# Molecular recognition between a minibinder and Helicobacter heptosyltransferase I

The target is lipopolysaccharide heptosyltransferase I from Helicobacter.

Target sequence: MGGGGYKILINPFSNACQYTLSQKGWLKLIEQICQNSLFTPIVITYPKVYEKFIQDKAEYEGNTQALSRLVIIKNDEKILNLVALIEQMDCVISTSTGPIHIASNLRIPSIGLYPKFDMVRWGTYSKDYVFIPRPKVSLSPKQEQSIILSTLAKLSIKFRS

Starting minibinder sequence: QESPEDNKEIGEDLIEAARELLREAPNNPEARRLLELAIGVLSEDYPEISQEVIEDIKRVLAQ

Predicted structure:
Amino acid sequence: MGGGGYKILINPFSNACQYTLSQKGWLKLIEQICQNSLFTPIVITYPKVYEKFIQDKAEYEGNTQALSRLVIIKNDEKILNLVALIEQMDCVISTSTGPIHIASNLRIPSIGLYPKFDMVRWGTYSKDYVFIPRPKVSLSPKQEQSIILSTLAKLSIKFRS
Amino acid sequence: QESPEDNKEIGEDLIEAARELLREAPNNPEARRLLELAIGVLSEDYPEISQEVIEDIKRVLAQ
Repeated sequence: MGGGGYKILINPFSNACQYTLSQKGWLKLIEQICQNSLFTPIVITYPKVYEKFIQDKAEYEGNTQALSRLVIIKNDEKILNLVALIEQMDCVISTSTGPIHIASNLRIPSIGLYPKFDMVRWGTYSKDYVFIPRPKVSLSPKQEQSIILSTLAKLSIKFRS
Repeated sequence: QESPEDNKEIGEDLIEAARELLREAPNNPEARRLLELAIGVLSEDYPEISQEVIEDIKRVLAQ
């Protein structure tokens, strides 16, 4: 893949999962990972999510120069192609959705943004979690910032030289 | 609506991450940032958070 460093898959797509950051929150996390040259951040899109993700990225008002380091892979909907791509990653950051469970089955390290119930029921190989509550409406800015910073800290601990 | 229980869990994640960073690098500036945010998250919702926990965090931050 292009770029040096560890390949970090960030999965911001969670149509079936209510426990997630806002799209702006996911882009902030991605931007922060982009700012660390130790990492090559990667997002894998599929047809249903591609246009909205590109639009959200274009509307993001943060450090757009840092975001240029993000690798976006335009994939199809075939599960075996997704499995093959995940097998090439050094780490997966995701909510409790398909990609993190694929990573777990492949023994690829992961950081899960998980509610407590899913940590027990849908646990991963890495067992690395950051708590994310089920929002009644949306997470507050302070809650999102806290979850993002905990996730970044876990990533840096996992890949210290 | 934020619940105190959710904010307690979020704050504990910040504190644990900060402790791991400090264990590996005692003056890690990101650990300080995490602890400051933990105070903010925990301070807004507690009669049940002990003043001792907040004071312990402040001692770490004063170093």

All structures and effects described here come from computational prediction, not from measurement.

## The N-terminus and the two contact helices

Step 1 changes the binder's glutamine 1 to glutamate and glutamate 2 to leucine, and is predicted to diminish binding sharply. In the starting design, Gln1 only grazes target Lys136, while Glu2 hydrogen-bonds to target Ser140 and rests against Gln143. The variant has no reliable placement on the target. A leucine side chain cannot supply that hydrogen bond, although either change could be responsible.

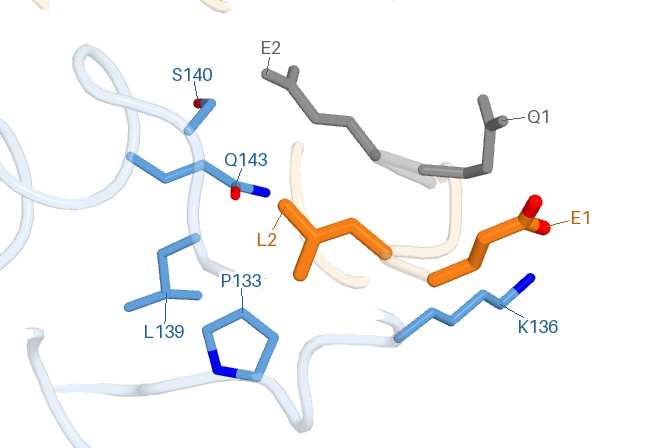
Glutamine 1 to glutamate and glutamate 2 to leucine are overlaid on the earlier pose, with old side chains gray, new ones orange and target residues, including Lys136, Ser140 and Gln143, blue. Here and below, any dashes link polar atoms that lie close in one sampled model; only those that persist from model to model count as bonds in the text.

Step 2, leucine 14 to glutamate with asparagine 28 to lysine, is strongly disfavored by the calculation. Leu14 in helix 1 lies against target Ser146, whereas the loop residue Asn28 makes no lasting contact. No dependable complex emerges, plausibly because partly burying a carboxylate at position 14 strips it of water.

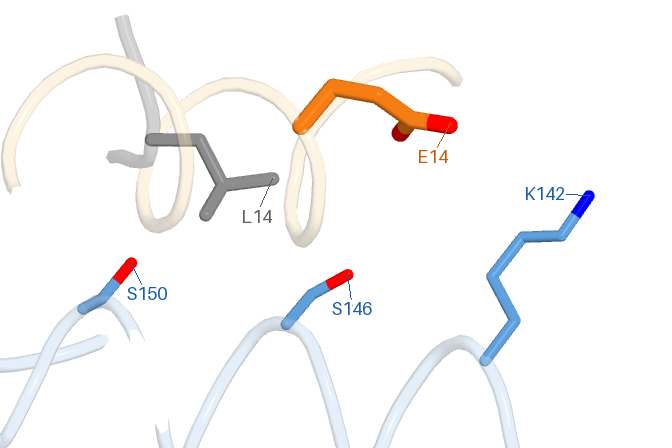
Leucine 14 to glutamate is superimposed on the earlier pose near target Lys142, Ser146 and Ser150.

Step 3 changes arginine 33 to lysine and arginine 59 to glutamate, a pair predicted to boost binding. Lys33 in helix 2 leans on target Leu149 just as arginine does, and position 59 in helix 3 has no steady partner in either form. Binder Glu24 loses its packing against target Arg160. These contacts do not explain the gain. The variant becomes the parent sequence, on which further changes are made.

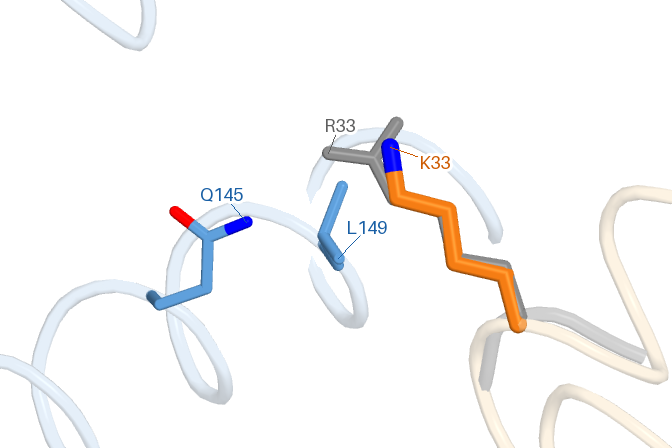
Arginine 33 to lysine appears beside target Gln145 and Leu149.

In step 4, glutamate 20 to serine and leucine 34 to arginine are heavily disfavored. In the parent sequence, Glu20 touches target Ile157 and Leu34 meets target Leu149; the variant cannot be placed with confidence. Putting a charge into a leucine-to-leucine contact is a likely cost, though it is not tested alone.

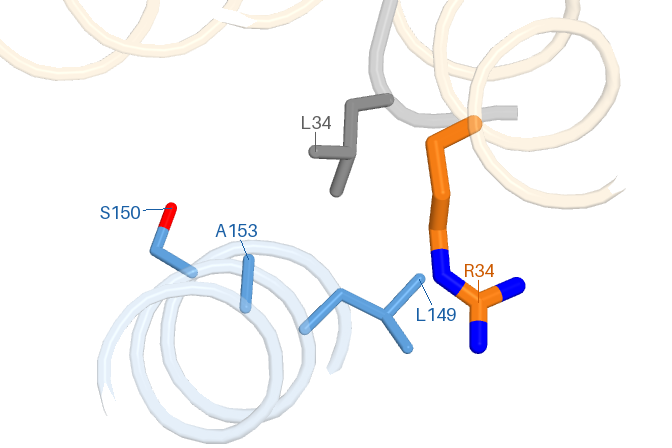
Leucine 34 to arginine is laid onto the earlier pose by target Leu149, Ser150 and Ala153.

Step 5 combines glutamate 9 to aspartate with lysine 33 to arginine, and predicted binding falls steeply, leaving the pose uncertain. Glu9 in helix 1 of the parent sequence forms a salt bridge with target Lys116 and lies against Phe131. Since the starting design accommodates Arg33, suspicion falls on aspartate, which keeps the charge but may lack the reach.

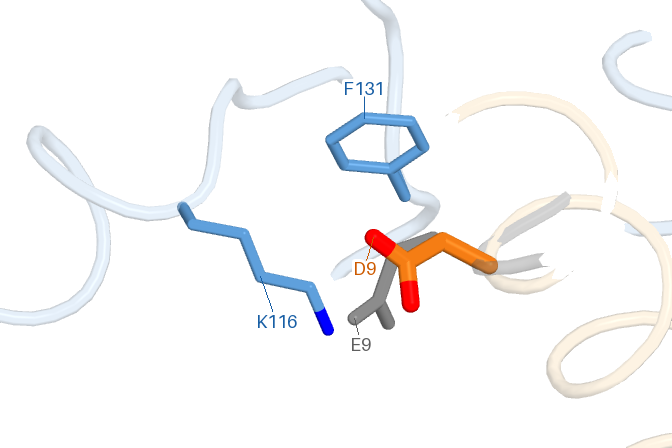
Glutamate 9 to aspartate is shown with target Lys116 and Phe131.

Step 6, glutamate 20 to glutamine, leaves predicted binding essentially unchanged. Both side chains rest on target Ile157, suggesting that this contact has no need of a charge. The parent sequence keeps glutamate.

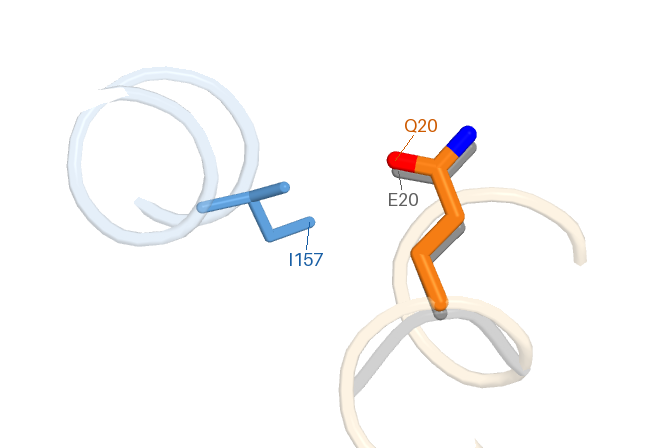
Glutamate 20 to glutamine is drawn next to target Ile157.

Step 7 changes leucine 14 to phenylalanine and glutamate 44 to tyrosine, and the calculation disfavors it by a wide margin. Tyrosine removes the charge with which Glu44 in helix 2 pairs with target Lys142, and phenylalanine may crowd the space beside target Ser146. Without a trustworthy pose or separate variants, the two effects cannot be distinguished.

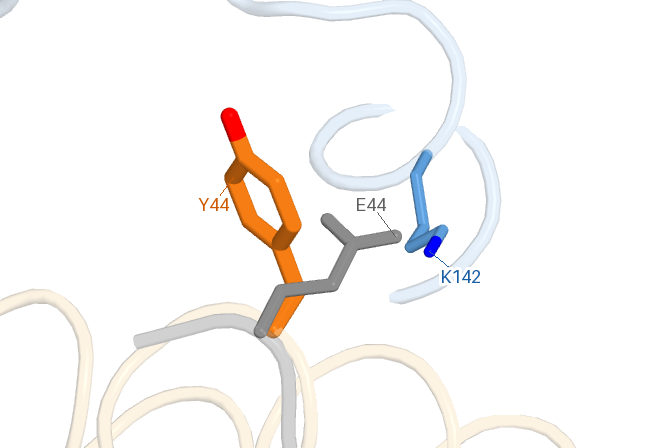
Glutamate 44 to tyrosine is overlaid on the earlier pose beside target Lys142.

In step 8, alanine 17 to glycine and glutamate 20 to alanine are predicted to boost binding. Ala17 brushes target Ala153 and Ile157, whereas Gly17 brushes only Ala153. Ala20 keeps the Ile157 contact, and binder Glu24 regains its packing against target Arg160. Smaller side chains may let helix 1 settle closer to this nonpolar patch. Both changes enter the parent sequence, with the credit undivided.

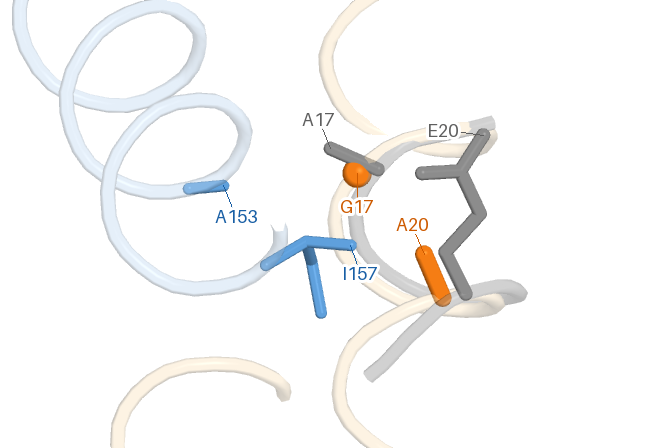
Alanine 17 to glycine and glutamate 20 to alanine appear with target Ala153 and Ile157.

## The ends of helix 1 and the face of helix 2

Step 9, aspartate 6 to serine with glutamate 24 to arginine, is predicted to diminish binding greatly, and no convincing pose remains. Asp6 ordinarily sits against target Phe131 and Pro133, while Glu24 forms a salt bridge with target Arg160. Arginine would turn that attraction into repulsion, and the smaller serine may also give up packing.

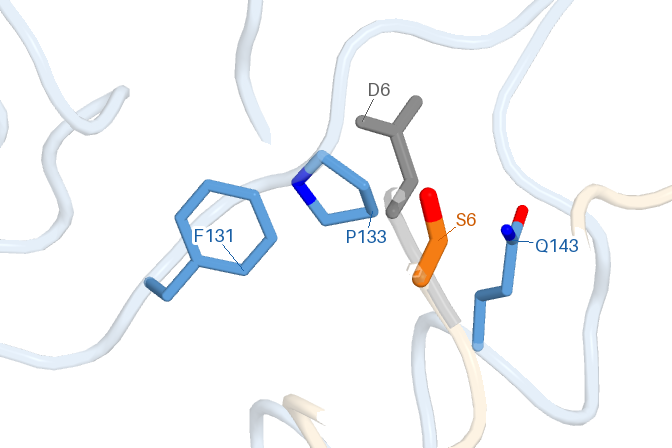
Aspartate 6 to serine is shown among target Phe131, Pro133 and Gln143.

Step 10 changes asparagine 7 to proline and valine 41 to aspartate, and is strongly disfavored. Asn7 hydrogen-bonds to target Gln143, and Val41 lies along target Lys142. Proline lacks the side-chain amide and can distort a helix, while aspartate replaces a nonpolar surface with a charge. Either could explain why the variant finds no settled position.

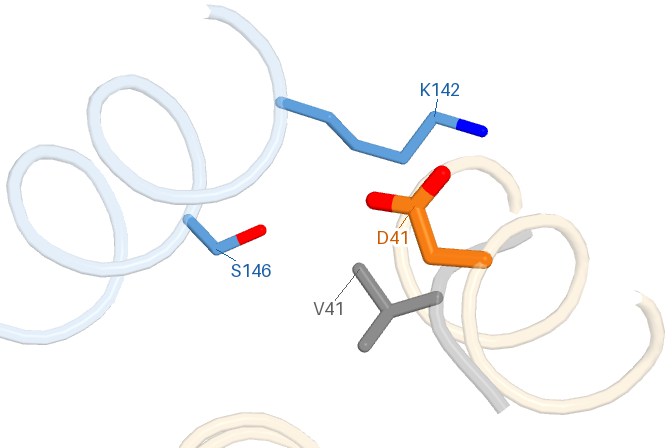
Valine 41 to aspartate is superimposed on the earlier pose near target Lys142 and Ser146.

Step 11, leucine 37 to glutamate, is predicted to boost binding greatly. Leu37 in helix 2 contacts target Lys142, Gln145 and Ser146, a polar setting for a hydrocarbon. Glu37 instead hydrogen-bonds to target Gln32 and rests against Leu149.

The effects spread along the binder: Ile10 now reaches target Ile147, Leu14 reaches Leu149 and Glu24 reaches Ile157, while Glu2 loses its packing with target Ser140 and Val41 with Lys142. The new hydrogen bond appears to favor a shifted pose in which helix 1 meets more nonpolar surface. Glu37 joins the parent sequence.

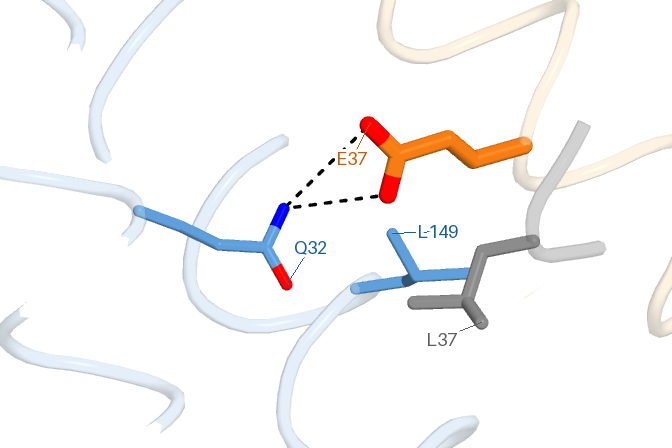
Leucine 37 to glutamate is shown with target Gln32 and Leu149, the old binder laid onto the new pose.

## The target strand and the flanks of helix 2

In step 12, aspartate 13 to leucine is heavily disfavored by the calculation. Asp13 in helix 1 hydrogen-bonds to the backbone of Phe131 in a target strand. Leucine cannot do so, and the lack of a credible pose suggests that this bond helps to locate the helix.

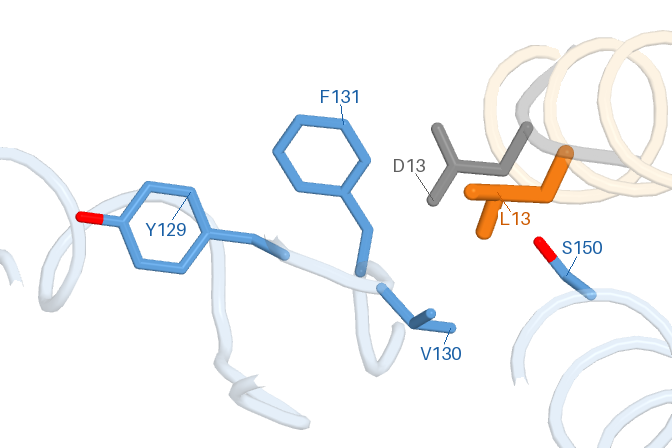
Aspartate 13 to leucine appears with target Tyr129, Val130, Phe131 and Ser150.

Step 13 pairs aspartate 6 to phenylalanine with isoleucine 10 to leucine, and predicted binding drops sharply. Both original residues contact target Phe131 and Pro133, and Ile10 also touches Gln143 and Ile147. Added bulk or altered branching could spoil this fit, but the variant's placement is too uncertain to say which.

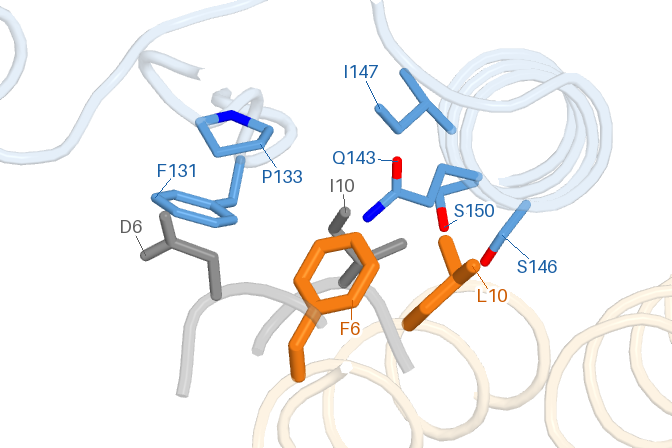
Aspartate 6 to phenylalanine and isoleucine 10 to leucine are overlaid on the earlier pose near target Phe131, Pro133, Gln143 and Ile147.

Step 14 changes glutamate 30 to threonine and alanine 38 to methionine, with no appreciable effect on predicted binding. Thr30 hydrogen-bonds to target Asn36, which Glu30 simply rests against, and Met38 makes fuller contact with target Leu149 than alanine does. Target Ser146 gains a hydrogen bond from binder Tyr46 but loses contact with binder Val41. The exchanges may cancel, and neither change is kept.

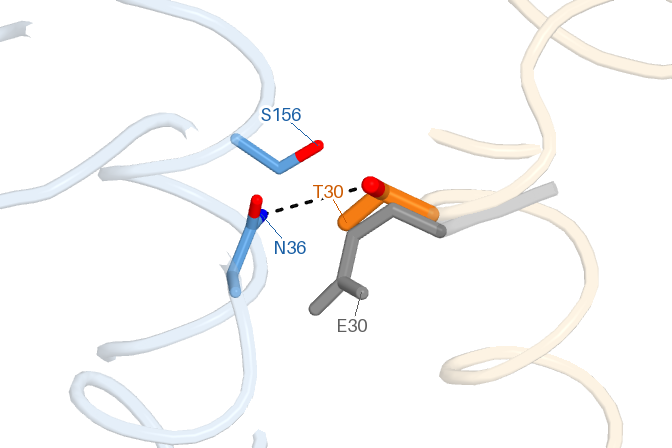
Glutamate 30 to threonine is drawn with target Asn36 and Ser156.

Step 15, aspartate 6 to phenylalanine alone, is strongly disfavored and yields no reliable complex. Although target Phe131 and Pro133 might seem good partners for a ring, the space that Asp6 occupies may be too small. This change suffices for a loss like that of step 13, leaving the effect of Leu10 unknown.

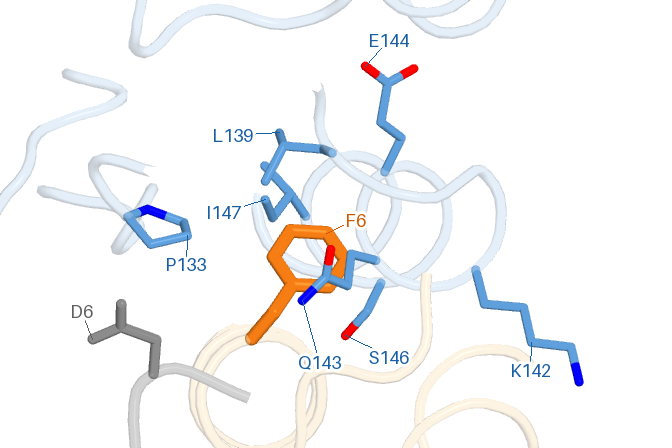
Aspartate 6 to phenylalanine is laid onto the earlier pose among target residues including Pro133, Leu139 and Gln143.

In step 16, glutamate 30 to glutamine is predicted to diminish binding severely. Position 30 leaves target Asn36 and hydrogen-bonds to Ser156 and the backbone of Leu152. Binder Lys33 picks up target Leu149, and binder Glu37 bonds to target Ser146. However, Ile10, Leu14 and Glu24 lose the contacts gained in step 11, so the new hydrogen bonds seem to come at the expense of more valuable nonpolar packing.

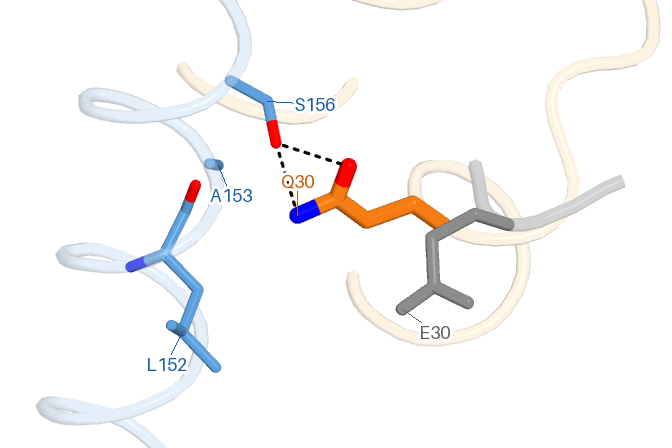
Glutamate 30 to glutamine appears with target Leu152, Ala153 and Ser156, the old binder superimposed on the new pose.

Step 17 changes tyrosine 46 to histidine, which the calculation strongly disfavors. Tyr46, in the loop after helix 2, lies against target Ser146, whereas histidine finds no steady partner. Binder Glu37 forms a salt bridge with target Lys142, Glu2 and Val41 recover their earlier contacts, and the helix 1 packing gained in step 11 disappears. The larger ring probably helps to hold the shifted pose.

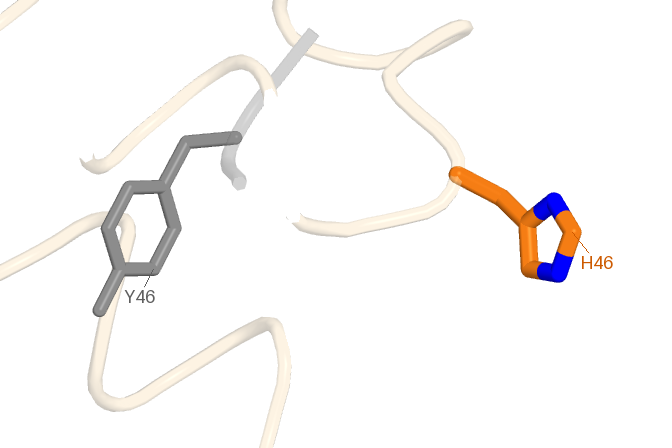
Tyrosine 46 to histidine is shown with the old binder laid onto the new pose.

## The interface as a whole

The best design is the parent sequence established in step 11, which is predicted to bind far better than the start and has a confidently modelled interface. It carries Gly17, Ala20, Lys33, Glu37 and Glu59.

Final sequence: QESPEDNKEIGEDLIEGARALLREAPNNPEARKLLEEAIGVLSEDYPEISQEVIEDIKEVLAQ

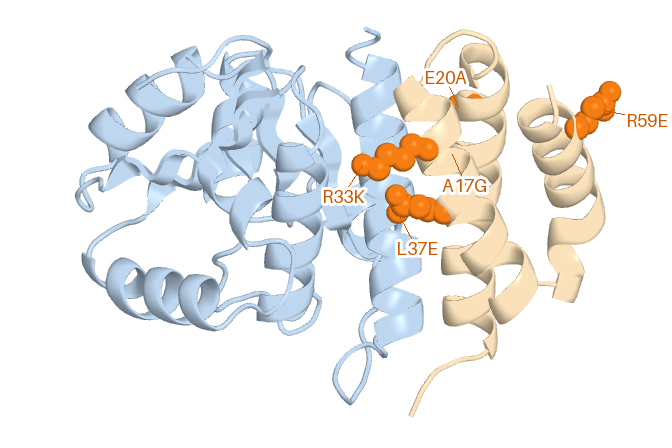
The final complex shows the target in pale blue, the binder in pale orange and side chains that differ from the start as orange spheres.

On helix 1, the predictions favor aliphatic packing framed by polar anchors. Binder Ile10 and Leu14 meet target Ile147 and Leu149, compact Asp6 fits beside Phe131 and Pro133, and Asp13 accepts a hydrogen bond from the Phe131 backbone. Paired changes also suggest keeping binder Asn7 for target Gln143, and glutamates 9 and 24 for target Lys116 and Arg160. Small residues at 17 and 20 are favored together opposite target Ala153 and Ile157.

Along helix 2, the predictions most clearly favor glutamate at 37, bonded to target Gln32, with binder Glu30 and Tyr46 apparently supporting the same pose. Less directly, they favor nonpolar residues at 34 and 41. They argue against charges at 14, 34 and 41, a bulky ring at 6, leucine at 13, and new polar contacts that cost helix 1 its nonpolar packing.